Ribonuclease H is an enzyme that cleaves the RNA strand of RNA–DNA hybrids, and the target here came from Bacillota. Its binding site spanned a strand edge, neighboring polar loops and a largely hydrophobic helical surface.

Target sequence: MNRNLNVLEIHTDGACSGNQNDENVGGWGAILKYNSNEKELFGGEVNTTNNRMELMALLRAFQAINKPGQNIVVFSDSAYLVRCFNEKWYEKWLQNGWKNTAKKPVENKDLWEQLLPFLAVHTIEFNKVKGHVNLNSKSTNFEKHFEKFIAANGTKFSYEDFIHATEMNNRADALANKGIDLARSGM

Starting minibinder, 64 residues: QDRIEPAPGGVPVRVRDKDKTEEEKEGEREIFNLERTPEEGFEEVMAEVRRRAGIPLARSILAR

The two are predicted to dock like this:
Amino acid sequence: MNRNLNVLEIHTDGACSGNQNDENVGGWGAILKYNSNEKELFGGEVNTTNNRMELMALLRAFQAINKPGQNIVVFSDSAYLVRCFNEKWYEKWLQNGWKNTAKKPVENKDLWEQLLPFLAVHTIEFNKVKGHVNLNSKSTNFEKHFEKFIAANGTKFSYEDFIHATEMNNRADALANKGIDLARSGM
Amino acid sequence: QDRIEPAPGGVPVRVRDKDKTEEEKEGEREIFNLERTPEEGFEEVMAEVRRRAGIPLARSILAR
């Protein structure tokens, strides 16, 4: 099936874990795929959050794109990331001086400010994927996961598309864990 | 071959390049650019936002 000629796929994941001294260590992973070309990115950071790592993965993926005007499809298991972009929370923040509904400063404003320009120069679709699905387990209910995937993202996606996005998210998760290991090795 | 990419928080990131053909590397250079710092990347995207000032989101970003 001809799935995505001249469409740039981005798969992201963020993760956090404790360290030896209870300091929080995070990692992020991203995979960019364009036609037959793939690029894997990862990194790590101390004293961070899962949501921050989810945004970092996307930011670093966007920064790796050479030209504006791309048609981009993003897959993420972060409801925080996907809902903000699809529900356009950033439009309210731009109008109200970056305040949330409790009238406190929006978390991760610094990353959001770096991300928003990319939305203005590309055409980007954001899709939700379930993370940590064991594709090798007989107990995995693939039909139920697929139904949730298309309910969230639309019936345009085939079962093959769902499996691919799930595999890629598991790969991005592995990259995020490499990012954690790298950050710990630098401590 | 392997590039070390700076990440926020100061931990280097290495991208894999060693098993690719020259044709694959050429395609990668056409769509991907890992030579920029995060600061350079932001400056470049903002320059493009200015060229696209007719787009509502671009106007909202530039109004600030």

Nothing here was measured; every structure and outcome was predicted. Each variant was made from, and compared with, the reference, meaning the best design up to that point.

## Variant 1: I31->F and N33->Q

Relative to the reference, I31->F with N33->Q was predicted to strongly disfavor complex formation. Binder I31, ending helix 1, had rested against target Y34 and Q70, and binder N33, in the following loop, against target N66. Their backbones had hydrogen-bonded to those of target N66 and A64, respectively. The variant could not be placed reliably. Larger side chains may have disturbed this close fit, but neither change was isolated.

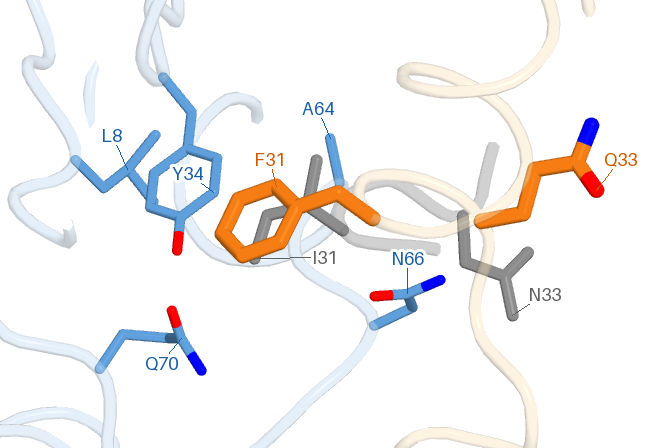
I31->F and N33->Q near target L8, Y34, A64, N66 and Q70, with old side chains gray, new ones orange and target residues blue. Throughout, dashed lines are the polar contacts of just the one model drawn; the text goes by what most predictions agree on, which may be fewer bonds.

## Variant 2: F42->Y

The prediction for F42->Y placed it far below the reference. Binder F42, in helix 2, had only grazed target E113, Q114 and P117, yet adding a hydroxyl left no dependable binding geometry. Such light contacts did not explain so large a loss.

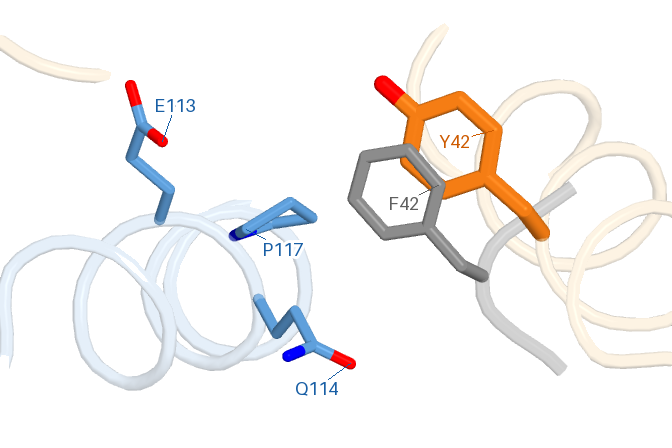
F42->Y overlaid on the earlier pose, near target E113, Q114 and P117.

## Variant 3: E5->D and F42->N

E5->D with F42->N left the binder's predicted hold much looser. Binder E5, in strand 1, had no lasting target contact, and the variant gave no trustworthy pose. Replacing the helix 2 phenyl ring with a small amide was the likelier cause, given variant 2, though this remained an inference.

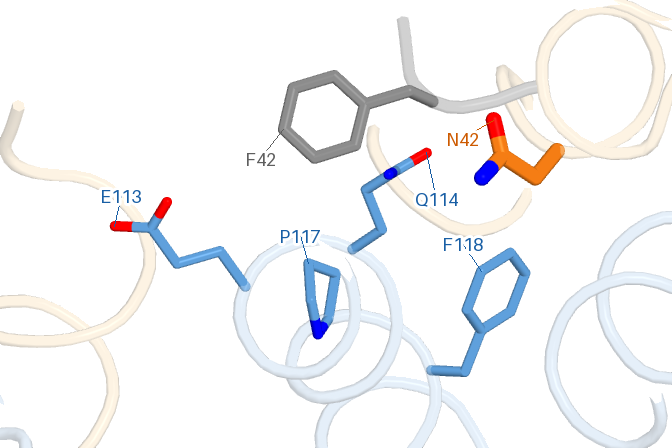
F42->N overlaid on the earlier pose, near target E113, Q114, P117 and F118.

## Variant 4: F32->D

F32->D appeared in the models to weigh heavily against complex formation. Binder F32, in the loop after helix 1, had nestled among target L8, L32, N37 and K39. With aspartate, no convincing complex emerged, plausibly because a short, charged side chain could not cover the leucines and would be costly to remove from water.

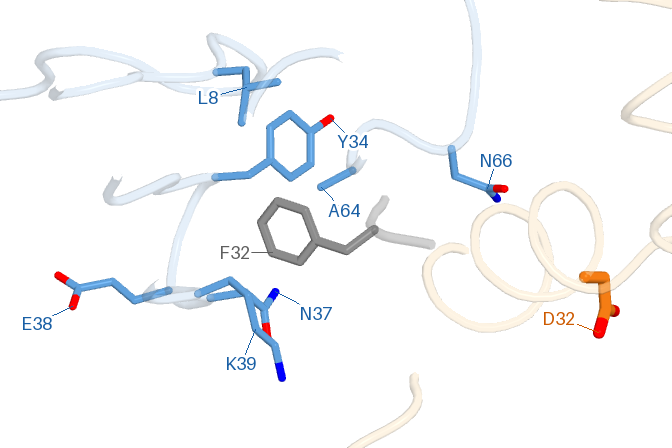
F32->D overlaid on the earlier pose, near target L8, Y34, N37 and K39.

## Variant 5: F32->A

F32->A was computed to rank far below the reference. Alanine left only a methyl group where the ring had met the target leucines, and placement was again uncertain. Since this change added no charge, losing the ring seemed damaging in itself.

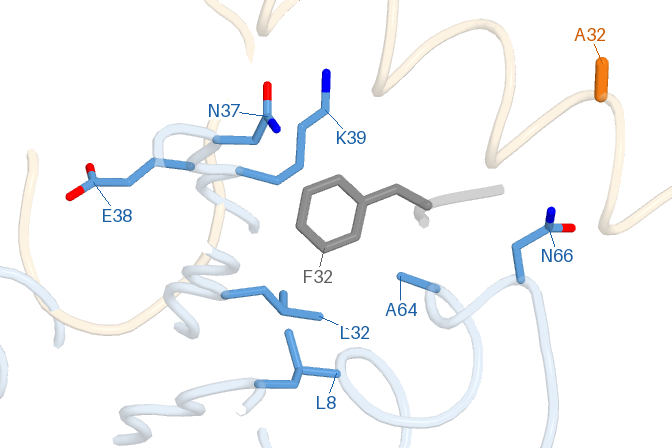
F32->A overlaid on the earlier pose, near target L8, L32, N37 and K39.

## Variant 6: V45->A

V45->A greatly loosened the modelled hold on the target. In helix 2, binder V45 had touched target P117, F118 and V121, whereas alanine reached only P117. The binder shifted, gaining contacts with target L41 and L94 but losing a hydrogen bond to the target I65 backbone and packing against P68. At least in this reference, valine's branched side chain seemed to help seat the helix.

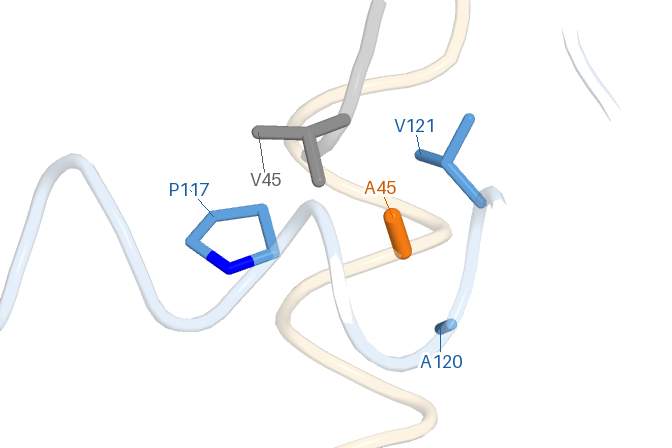
V45->A near target P117, A120 and V121, with the old binder overlaid on the new pose.

## Variant 7: G27->E

G27->E was predicted to favor complex formation. Binder G27, in helix 1, had hardly reached target N37. Glutamate lay against target Y34 and N35 and hydrogen-bonded to N35 and N37, whose amides are natural donors for a carboxylate. The pose shifted, adding hydrogen bonds from binder K20 to target N37 and from the binder R29 backbone to target N66, plus a salt bridge between binder E30 and target K67. This polar network probably explained the gain, and the variant became the reference.

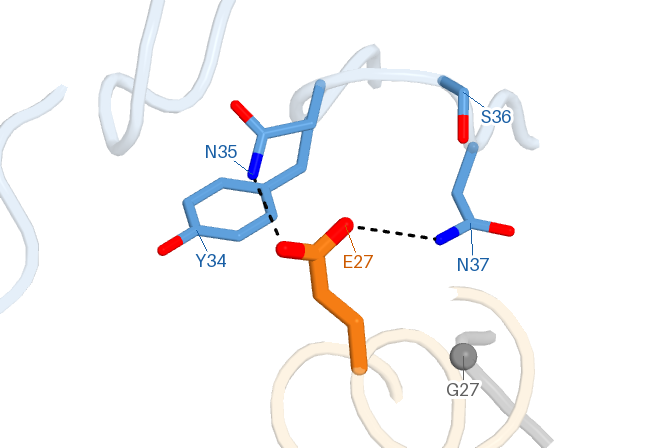
G27->E beside target Y34, N35, S36 and N37.

## Variant 8: Q1->E

The prediction put Q1->E about level with the reference. Glutamine at the binder's N-terminus had brushed target K39, while glutamate found no steady partner. The salt bridge from binder E30 to target K67 also disappeared, suggesting that it contributed little. The change was not kept.

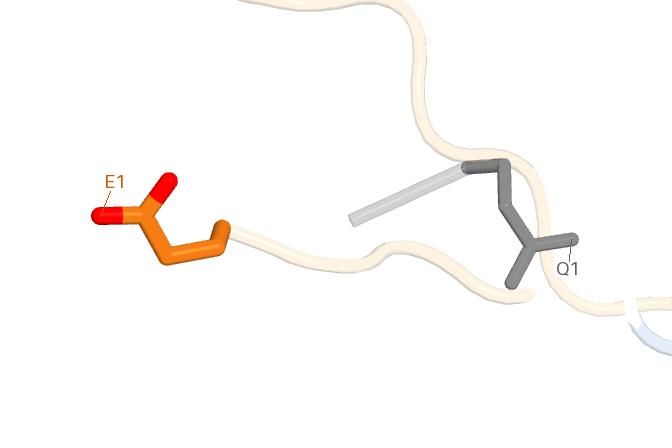
Q1->E with the old binder overlaid on the new pose and no target residue near enough to draw.

## Variant 9: F42->D

F42->D left the expected hold far looser. In this reference, binder F42 leaned on target Q114; with aspartate, no reliable arrangement was found. Charge near target E113 might have hurt, but a preference for a nonpolar ring would better account for the tyrosine and asparagine results too.

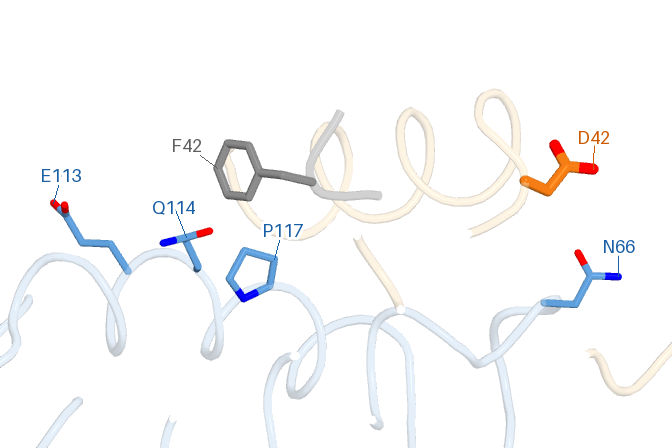
F42->D overlaid on the earlier pose, near target N66, E113, Q114 and P117.

## Variant 10: S60->L and R64->Q

Together, S60->L and R64->Q favored complex formation in the models. Binder S60, in helix 3, had scarcely met target L94, whereas leucine packed against both L94 and Q95. At the binder's C-terminus, R64 had lacked a stable partner; glutamine touched target L94 and hydrogen-bonded to its backbone and to W98. Added hydrophobic contact, the new hydrogen bonds or both could have helped. The salt bridge to target K67 was lost, but both changes were carried forward.

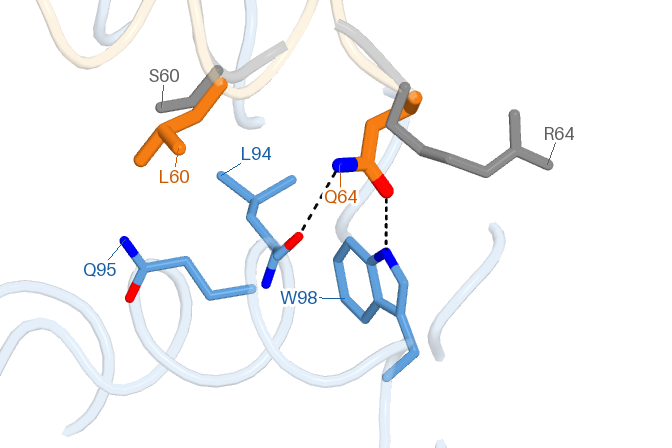
S60->L and R64->Q beside target L94, Q95 and W98.

## Variant 11: E30->Q

E30->Q was computed to rank roughly alongside the reference. This helix 1 position retained its backbone hydrogen bond to target N66, and glutamine added one to target K67. An exposed hydrogen bond competes with water, which may explain why it brought no clear benefit. The binder kept E30.

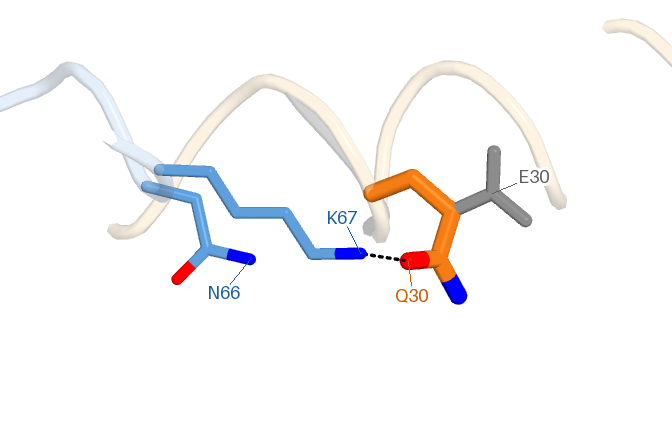
E30->Q beside target N66 and K67.

## Variant 12: P12->Y

P12->Y tightened the predicted hold. Both residues, in binder strand 2, packed against target F42 and L182, but tyrosine also formed a backbone-to-backbone hydrogen bond with target F42. Proline lacks a backbone NH, so replacing it probably improved strand pairing. Binder G9 and N33 also gained hydrogen bonds to target R60 and N66, respectively, and binder L34 reached target L41. This variant became the reference.

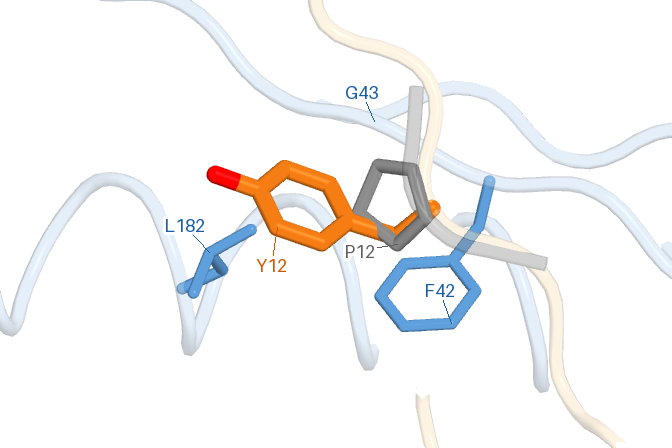
P12->Y beside target F42, G43 and L182.

## Variant 13: I31->M and V45->A

I31->M with V45->A left predicted complex formation essentially unaffected. Methionine preserved isoleucine's contacts and added target L8. Alanine lost target V121 but this time retained F118 as well as P117, while binder F42 and L60 gained target P117 and E91, respectively. Methionine may have compensated, or the interface built up since variant 6 may have tolerated alanine better. Neither change was kept.

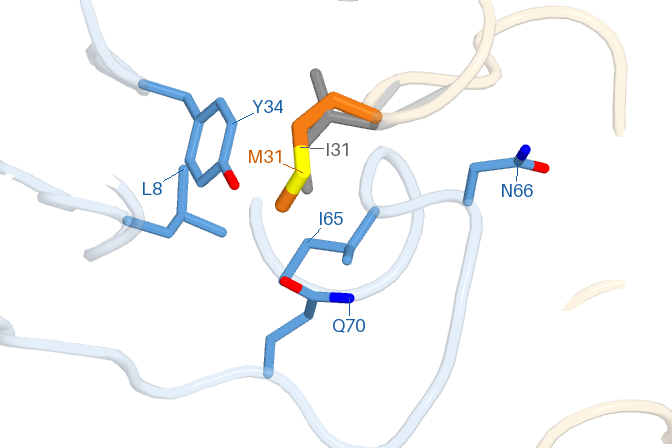
I31->M beside target L8, Y34, I65, N66 and Q70.

## Variant 14: F32->P

The prediction ranked F32->P far beneath the reference. The ring that had contacted target L8, L32, N37 and K39 was gone, and no credible pose remained. Proline may also have strained the binder loop, but lost packing was the explanation shared with alanine and aspartate.

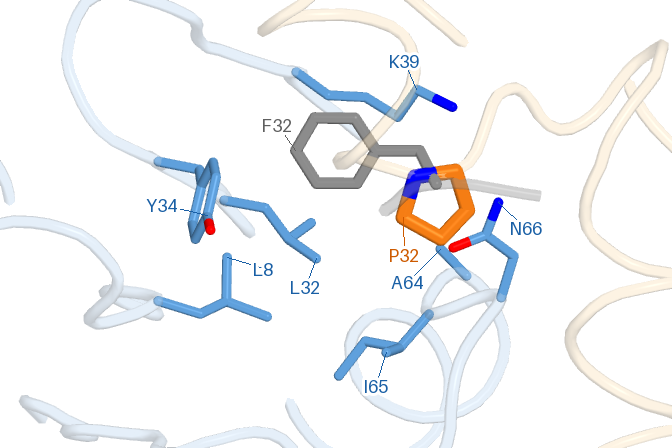
F32->P near target L8, L32, Y34 and K39.

## Variant 15: Y12->R and V45->A

Y12->R with V45->A left the modelled hold about as it was. Arginine maintained the backbone bond to target F42 and the packing against F42 and L182, suggesting that a long side chain could stand in for a ring. Alanine's contacts matched those in variant 13, so tolerating it did not require methionine at binder position 31. The reference stayed unchanged.

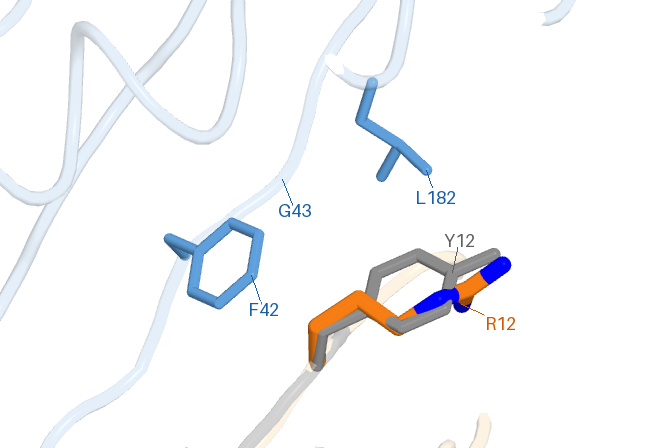
Y12->R beside target F42, G43 and L182.

## Variant 16: Y12->V and F42->N

Y12->V with F42->N was predicted to disfavor complex formation sharply. Valine kept the backbone bond and packing with target F42 but lost target L182. At binder position 42, asparagine exchanged packing against target Q114 for hydrogen bonds to Q63 and Q114. Binder R14 gained a salt bridge to target E40 but approached the like-charged target K178. Earlier variants cast suspicion on F42->N, although valine's share could not be separated. Neither change was kept.

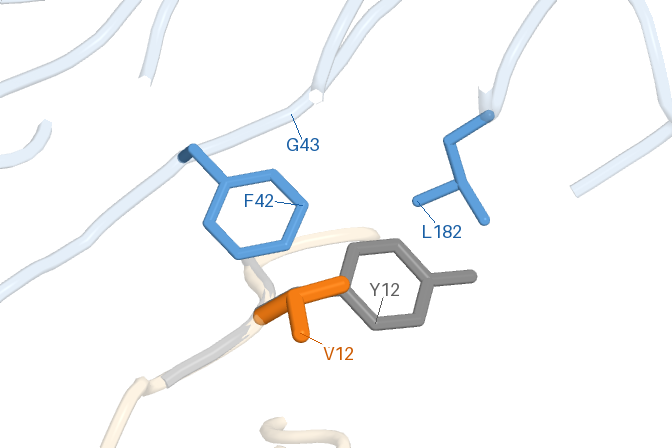
Y12->V beside target F42, G43 and L182.

## What the predictions favored

The best design was variant 12, which carried P12->Y, G27->E, S60->L and R64->Q and was predicted to rank far above the start.

Final sequence: QDRIEPAPGGVYVRVRDKDKTEEEKEEEREIFNLERTPEEGFEEVMAEVRRRAGIPLARLILAQ

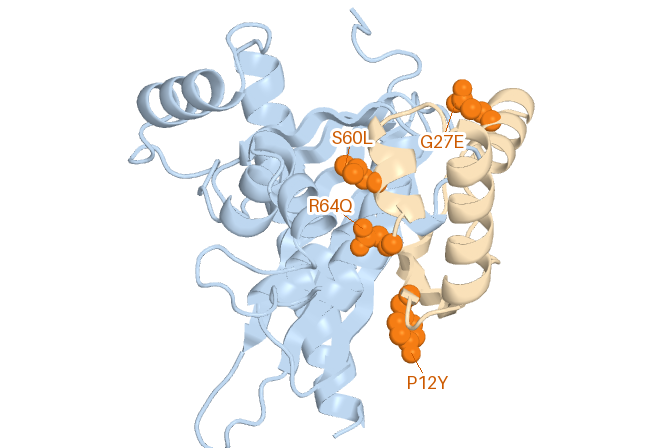
The whole final complex, with the target pale blue, the binder pale orange and side chains that differ from the start as orange spheres.

The predictions favored phenylalanine at binder position 32, against target L8 and L32, and at binder position 42, beside target Q114. They also favored glutamate at binder position 27, facing target N35 and N37, and a residue at position 12 with a free backbone NH and enough reach for target L182. Leucine 60 and glutamine 64 of the binder were favored as a pair around target L94. Valine was the safer choice at binder position 45, since alanine was tolerated only in later, combined variants.

The models argued against small or charged residues at binder position 32, more polar ones at 42, proline at 12 or 32, and the pairing of I31->F with N33->Q. Adjusting charge at binder positions 1 and 30 offered no clear predicted gain.